# Substitutions in a minibinder against a PAS domain-containing protein

The target was a PAS domain-containing protein from Erythrobacteraceae, possibly a single domain of it.

Target sequence: MGDGGIDQGQLDRLFTSALEAAVARIEKDGHFFPLVFELRANGIIHNLAVLDLAPINGSEGVRERLAELLRPRAESGKIHAVAIVLHRPSEKAFCVQMRASNYSRDIEVPFSIGVEGLIRRRRRVTLGDFTAEQATNAIF

Starting 77-residue binder: MELTPDQRSAYEFARDALAFIRRDAEAAIAAGKKPRKLVLYMNFSEAGNGELEFYEVDPENGNYEEVLEEVREALLQ

Predicted structure:
Amino acid sequence: MGDGGIDQGQLDRLFTSALEAAVARIEKDGHFFPLVFELRANGIIHNLAVLDLAPINGSEGVRERLAELLRPRAESGKIHAVAIVLHRPSEKAFCVQMRASNYSRDIEVPFSIGVEGLIRRRRRVTLGDFTAEQATNAIF
Amino acid sequence: MELTPDQRSAYEFARDALAFIRRDAEAAIAAGKKPRKLVLYMNFSEAGNGELEFYEVDPENGNYEEVLEEVREALLQ
């Protein structure tokens, strides 16, 4: 828990929500389109998503467009943090971009997909070791 | 009726995302390309534990205002 600033417990909860949603989508569909989660100033997390059916400019173009959409919301003071989840299928990973006024990291989440069941084949996701890198904060 | 502050925040995000999609589609058309259909995903539940709501956006049909009204109606249910 933080004391007057960004609450680490809230950031952890936001990350966990984003992570669980990404895993659930991969298990169900084998892929997902970008997911956006907001931590509002009152502590409520919203799941907001924009589907981009085509790789318009690859992951960099999607990143820039999402930043453009979120920046005014961050500037208004109505949101405390965001998590953006991007699927990187060629790298067998997804990236959770965590952004808040004092926090800007990209968390790489490697994963593998197993198949269970002989008759009803179901995907099971196994997560690898997370790595975090400092990132430019284009939102807050 | 009227949206709560949380519902209004979600509505405004959908409105802004649709405006962004429209600008992207207009740029594609200006470049001589066919704009792509998109799906707007919305989840109105806390922590993302509810069902995603899906709204197909078709720039060739120009259905942006119809989609936004559907989002508003879903929020008010």

The binder's first helix lay against target helix residues Arg65, Leu69 and Arg73 and reached target Arg40 and Leu48. Its first strand ran along the target's Asn47 to Leu53 stretch, and a loop touched target Arg25. All structures were computer models, and all effects on binding were predicted from them, not measured.

## Asp24→Glu + Asn43→Ser

In the starting binder, helix residue Asp24 had no stable partner, while strand residue Asn43 touched target Asn47. Predicted affinity was essentially unchanged, so the starting design was retained. Glu24 formed a salt bridge with target Arg65 and a hydrogen bond to target Asn57, and Ser43 still touched target Asn47. Added contacts need not bring a net gain.

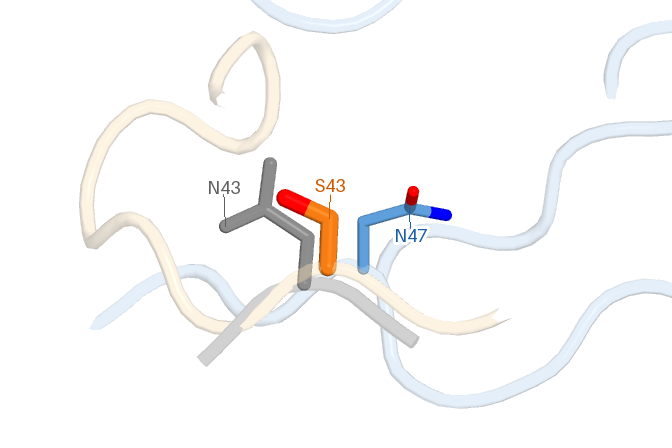
Asn43→Ser beside target Asn47, with the old side chain gray, the new one orange and the target residue blue. Here and below, any dashes link polar atoms that lie close in one sampled model; a bond that most other predictions lack is treated as absent in the text.

## Asp6→Asn

Asp6, early in the binder's first helix, formed a salt bridge with target Arg40 and touched target His46. The variant was predicted to bind more weakly and was dropped. It could not be placed reliably on the target, so loss of the charge pair is only a plausible explanation.

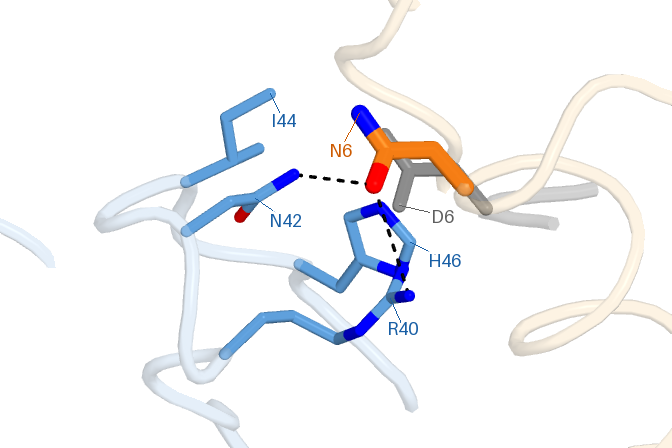
Asp6→Asn with target Arg40, Asn42, Ile44 and His46.

## Ala10→Asp

One helical turn along, binder Ala10 only grazed target Leu48. With aspartate there, predicted affinity rose, and the substitution was carried forward. Asp10 rested against target Leu48 and formed a salt bridge with target Arg40, suggesting that this arginine had room for a second acidic partner.

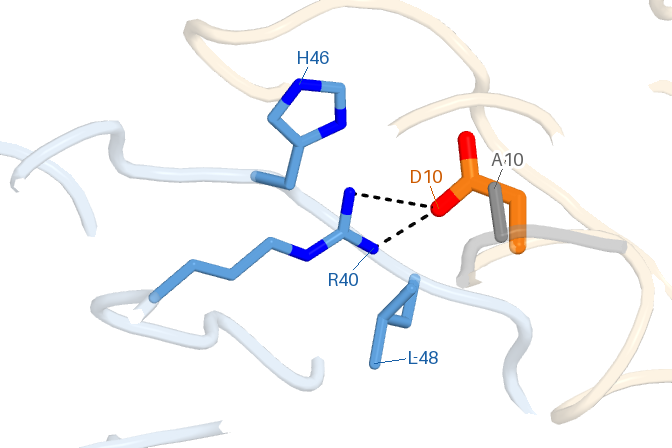
Ala10→Asp with target Arg40, His46 and Leu48.

## Phe20→Ile

Phe20, on the binder helix, leaned on target Arg65 and Glu68. The modelled interaction got stronger, making this the best design so far. Ile20 kept both contacts and also touched target Leu69. A compact, branched side chain may fit between the helices more easily than a ring.

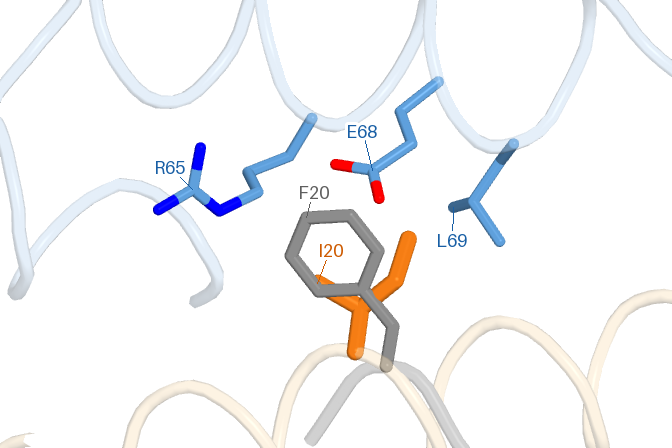
Phe20→Ile with target Arg65, Glu68 and Leu69.

## Asp24→Leu

By now, binder Asp24 touched target Ile56 and formed a salt bridge with target Arg65. Leucine was expected to reduce affinity and was not kept. It touched both residues but could not pair with the charge. Since glutamate had been tolerated earlier, an acid probably suits this position.

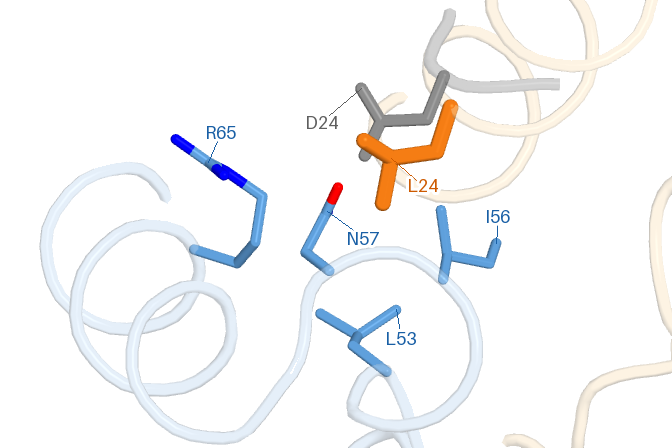
Asp24→Leu with target Leu53, Ile56, Asn57 and Arg65.

## Tyr41→Val

Tyr41, on the binder's first strand, lay against target Phe33. Predicted affinity fell sharply, and tyrosine stayed. Val41 found no lasting contact, and the binder shifted, losing contacts with target Asn47 and Arg25. In this sequence, the large ring may have helped hold the strand in place.

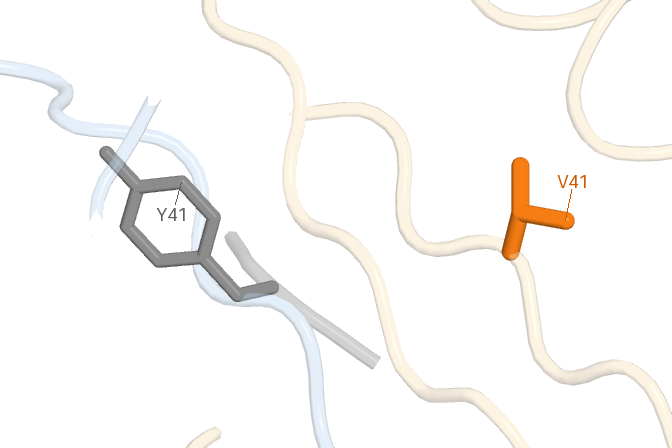
Tyr41→Val, with the old binder overlaid on the new pose.

## Leu40→Ile

The neighboring binder residue, Leu40, made only glancing contact with target Leu51. Predicted affinity stayed about level, and leucine was retained. Ile40 was just as peripheral, which probably explains why exchanging these similar side chains mattered little.

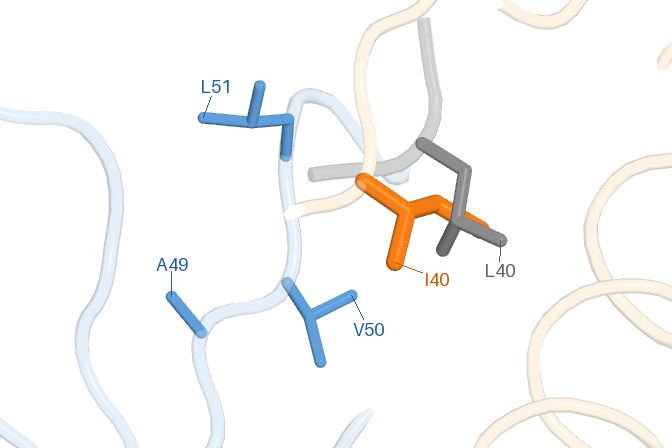
Leu40→Ile with target Ala49, Val50 and Leu51.

## Leu38→Ala + Tyr41→Leu

On the same strand, binder Leu38 brushed target Asp52 and Ile56, while Tyr41 met target Phe33. This variant was predicted to bind far more weakly and was discarded. The binder sat differently, and neither new residue held a contact. Shrinking both side chains may have unseated the strand, though their effects cannot be separated.

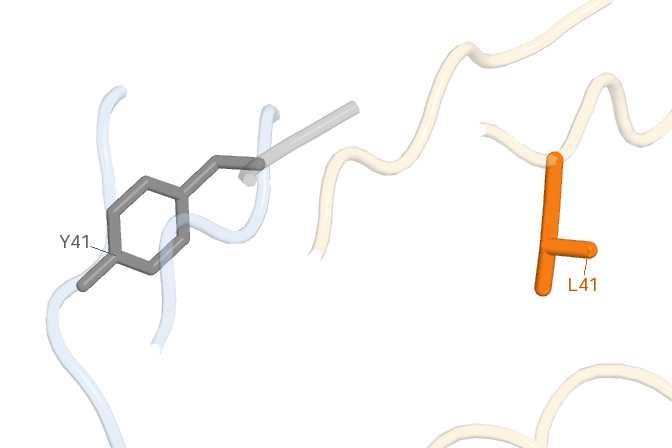
Tyr41→Leu, with the old binder overlaid on the new pose.

## Asp16→Ile + Gly48→Gln

Binder helix residue Asp16 scarcely reached target Leu69, and loop residue Gly48 skimmed target Ala21 and Asn47. Predicted affinity was lower, so neither substitution was kept. Ile16 settled against target Leu69, while Gln48 touched target Ala21 and Phe37 and made a backbone hydrogen bond with target Arg25. However, binder Glu12 lost its salt bridge with target Lys78, and binder Ile20 lost contact with target Arg65. Those losses may have outweighed the gains.

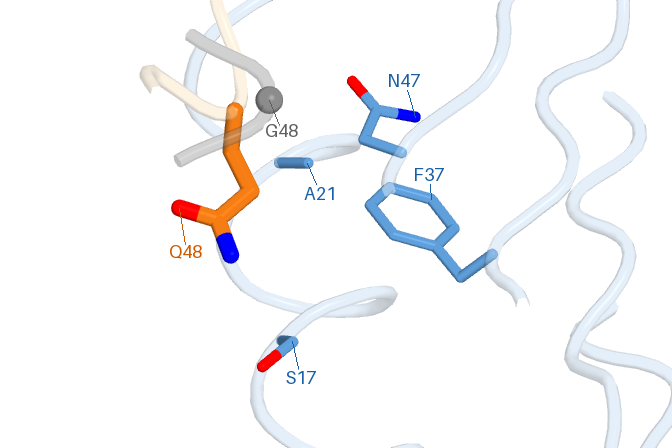
Gly48→Gln with target Ser17, Ala21, Phe37 and Asn47.

## Phe13→Leu + Gly50→Glu

Binder helix residue Phe13 nestled among target Leu48, Val50, Leu69 and Arg73, while loop residue Gly50 hardly met target Arg25. The modelled interaction was about as strong as before, and the pair was set aside. Leu13 lost target Val50 but kept the others, and Glu50 formed a salt bridge with target Arg25. A loss and a gain may have cancelled, or both may have been negligible.

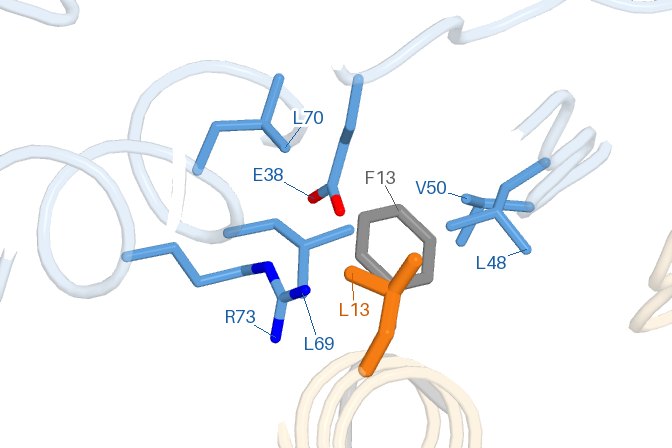
Phe13→Leu with target Leu48, Val50, Leu69 and Arg73.

## Val39→Ile + Leu52→Asp

Binder strand residue Val39 lightly touched target Leu51 and Asp52, and binder loop residue Leu52 lay on target Arg25 and Ala49. The variant was predicted to bind more tightly and became the best design so far. The binder's new Asp52 formed a salt bridge with target Arg25. Backbone hydrogen bonds joined binder Ile39, Tyr41 and Ala47 to target Asp52, Val50 and Ile45, respectively. Charge matching and strand pairing could both have contributed.

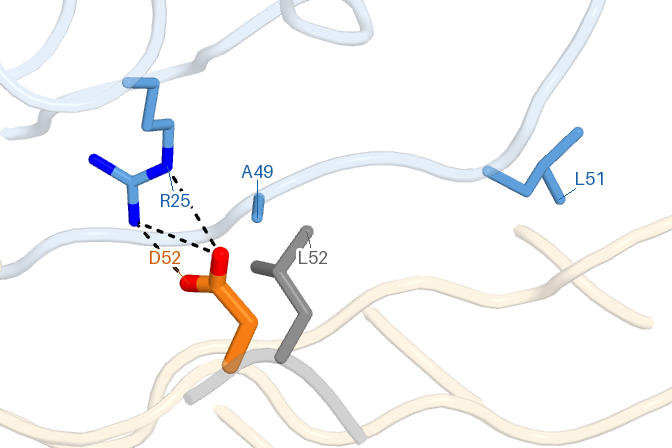
Leu52→Asp with target Arg25, Ala49 and Leu51.

## Ile39→Tyr

Binder Ile39 shared a backbone hydrogen bond with target Asp52. Tyrosine made little difference to predicted affinity and was not adopted. The bond persisted, presumably because main-chain pairing can accommodate either side chain.

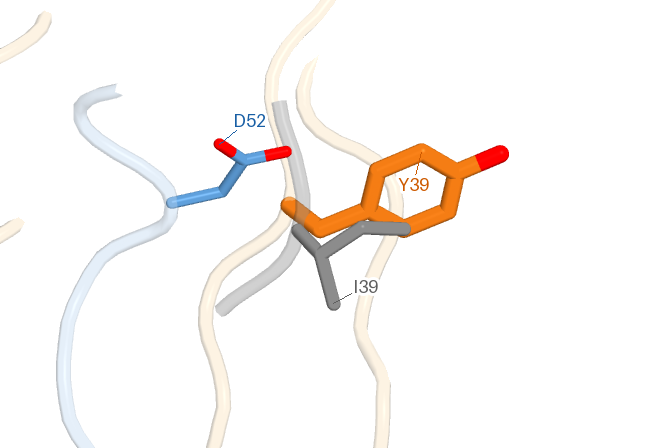
Ile39→Tyr with target Asp52.

## Tyr41→Ile

Binder Tyr41 now touched target Phe33, Val50 and Leu51 and paired with the backbone of target Val50. Predicted affinity held roughly steady, and the best design so far stood. Ile41 touched target Phe33 and Ala49. The ring may have mattered less after the substitutions at binder positions 39 and 52, or isoleucine may simply have been an adequate replacement.

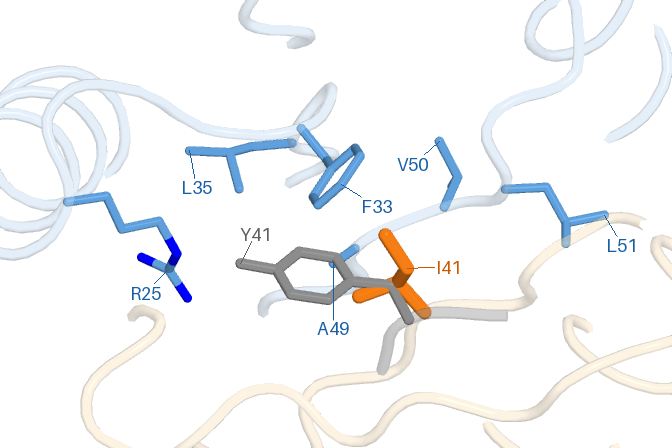
Tyr41→Ile with target Phe33, Ala49, Val50 and Leu51.

## Ile39→Arg + Tyr41→Val

Binder Ile39 and Tyr41 paired with the target backbone at Asp52 and Val50, and the tyrosine also touched target Phe33 and Leu51. Together, the substitutions were expected to enhance affinity, and both were kept. Arg39 now lay against target Phe33 and Leu51, while Val41 touched target Ala49 and paired with its backbone.

Tyr41→Val alone had sharply lowered predicted affinity in an earlier sequence. Here, arginine's long hydrocarbon stem may have taken over the ring's packing, making a small, strand-favoring valine acceptable. Neither substitution was tested alone in this background.

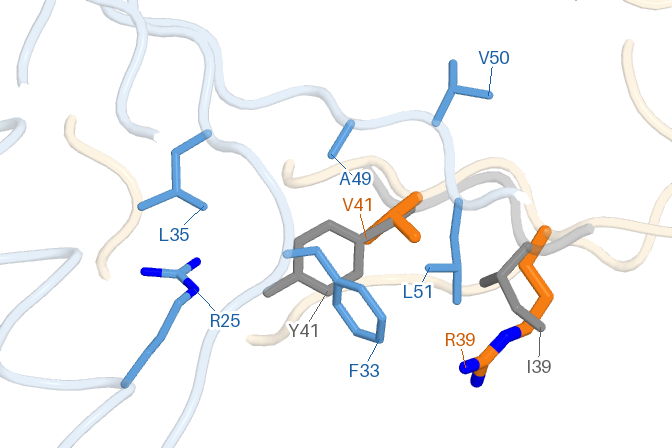
Ile39→Arg + Tyr41→Val with target Phe33, Ala49, Val50 and Leu51.

## Arg23→Asn + Arg36→Met

Binder helix residue Arg23 formed a salt bridge with target Glu68, close to the like charge of target Arg65. Binder loop residue Arg36 hydrogen-bonded to the backbone of target Ala54. The modelled interaction got weaker, so both arginines stayed. Asn23 had no stable partner, and Met36 touched target Pro55. The lost polar contacts probably cost more than was recovered, even with a new salt bridge between binder Arg39 and target Asp52.

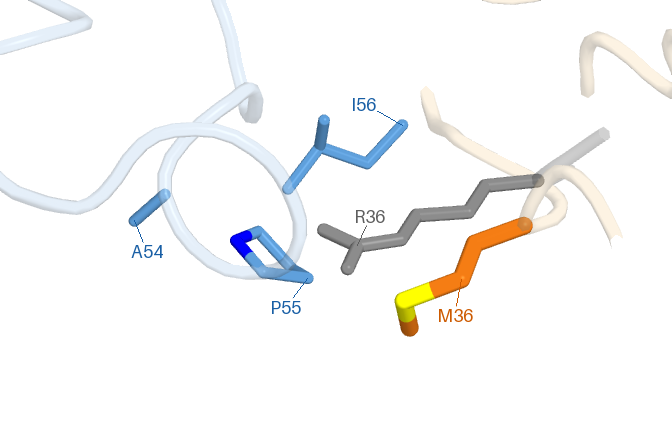
Arg36→Met with target Ala54, Pro55 and Ile56.

## Ala28→Val

Ala28, late in the binder's first helix, had no persistent contact with the target. Predicted affinity was much the same, and alanine remained. Val28 made no lasting contact either, so this position probably lies outside the interface.

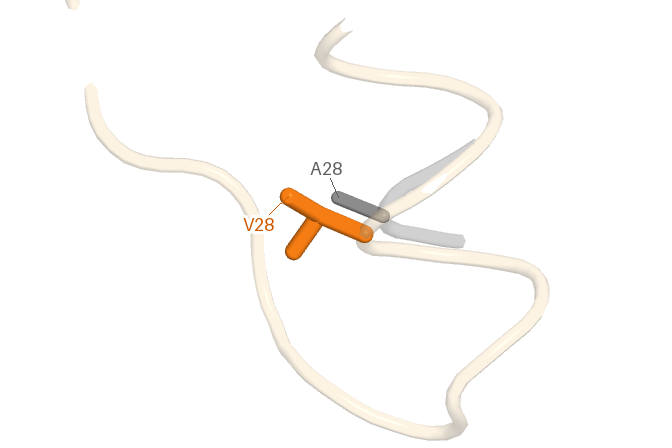
Ala28→Val, with no target residue near enough to draw.

## Phe13→Gln

Binder Phe13 sat against target Leu48, Leu69 and Arg73. With glutamine, predicted affinity fell, and the variant was dropped. Gln13 kept those neighbors and hydrogen-bonded to target Glu38, while binder Ser9 lost a backbone hydrogen bond with target Arg73. Burying a polar amide among leucines likely cost more than the new bond repaid, consistent with the earlier tolerance of nonpolar leucine.

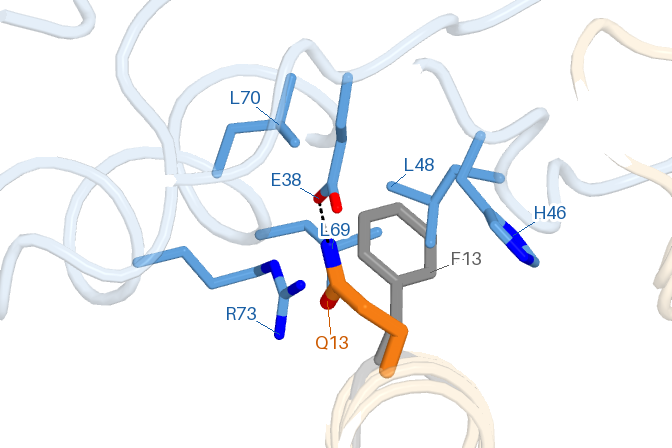
Phe13→Gln with target Glu38, Leu48, Leu69 and Arg73.

## The final design

The best design overall carried Ala10→Asp + Phe20→Ile + Val39→Arg + Tyr41→Val + Leu52→Asp. It was predicted to bind far more tightly than the starting binder, and its interface was modelled with confidence.

Final sequence: MELTPDQRSDYEFARDALAIIRRDAEAAIAAGKKPRKLRLVMNFSEAGNGEDEFYEVDPENGNYEEVLEEVREALLQ

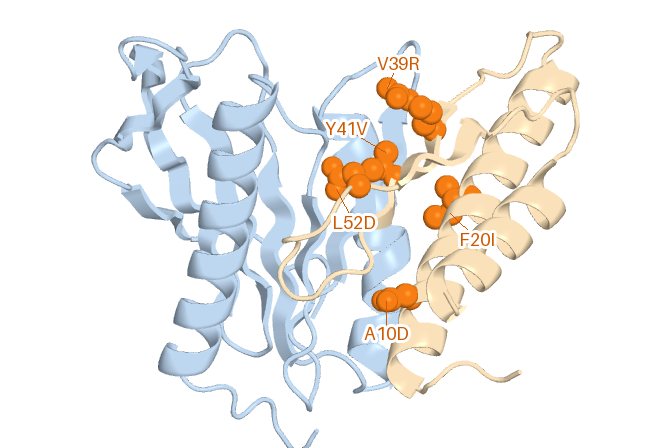
The final complex, with the target pale blue, the binder pale orange and side chains that differ from the start as orange spheres.

## What this target wants from a binder

The predictions favor acids facing the target's arginines: binder Asp6 and Asp10 near target Arg40, binder Asp24 at target Arg65, and probably binder Asp52 at target Arg25. Along the binder helix, they favor nonpolar side chains at position 13, against target Leu48 and Leu69, and at position 20, where isoleucine outranked phenylalanine.

On the binder strand, they favor backbone pairing with the target plus a side chain covering target Phe33 and Leu51, best achieved here by Arg39 with Val41. Conservative substitutions at binder positions 28 and 40 offered little.

The predictions disfavor neutralizing binder Asp6 or Asp24, placing a polar amide at position 13, removing Arg23 and Arg36 together, and combining Asp16→Ile + Gly48→Gln. The largest predicted losses came when binder position 41 was shrunk and left without a partner, so positions 39 and 41 are best chosen together.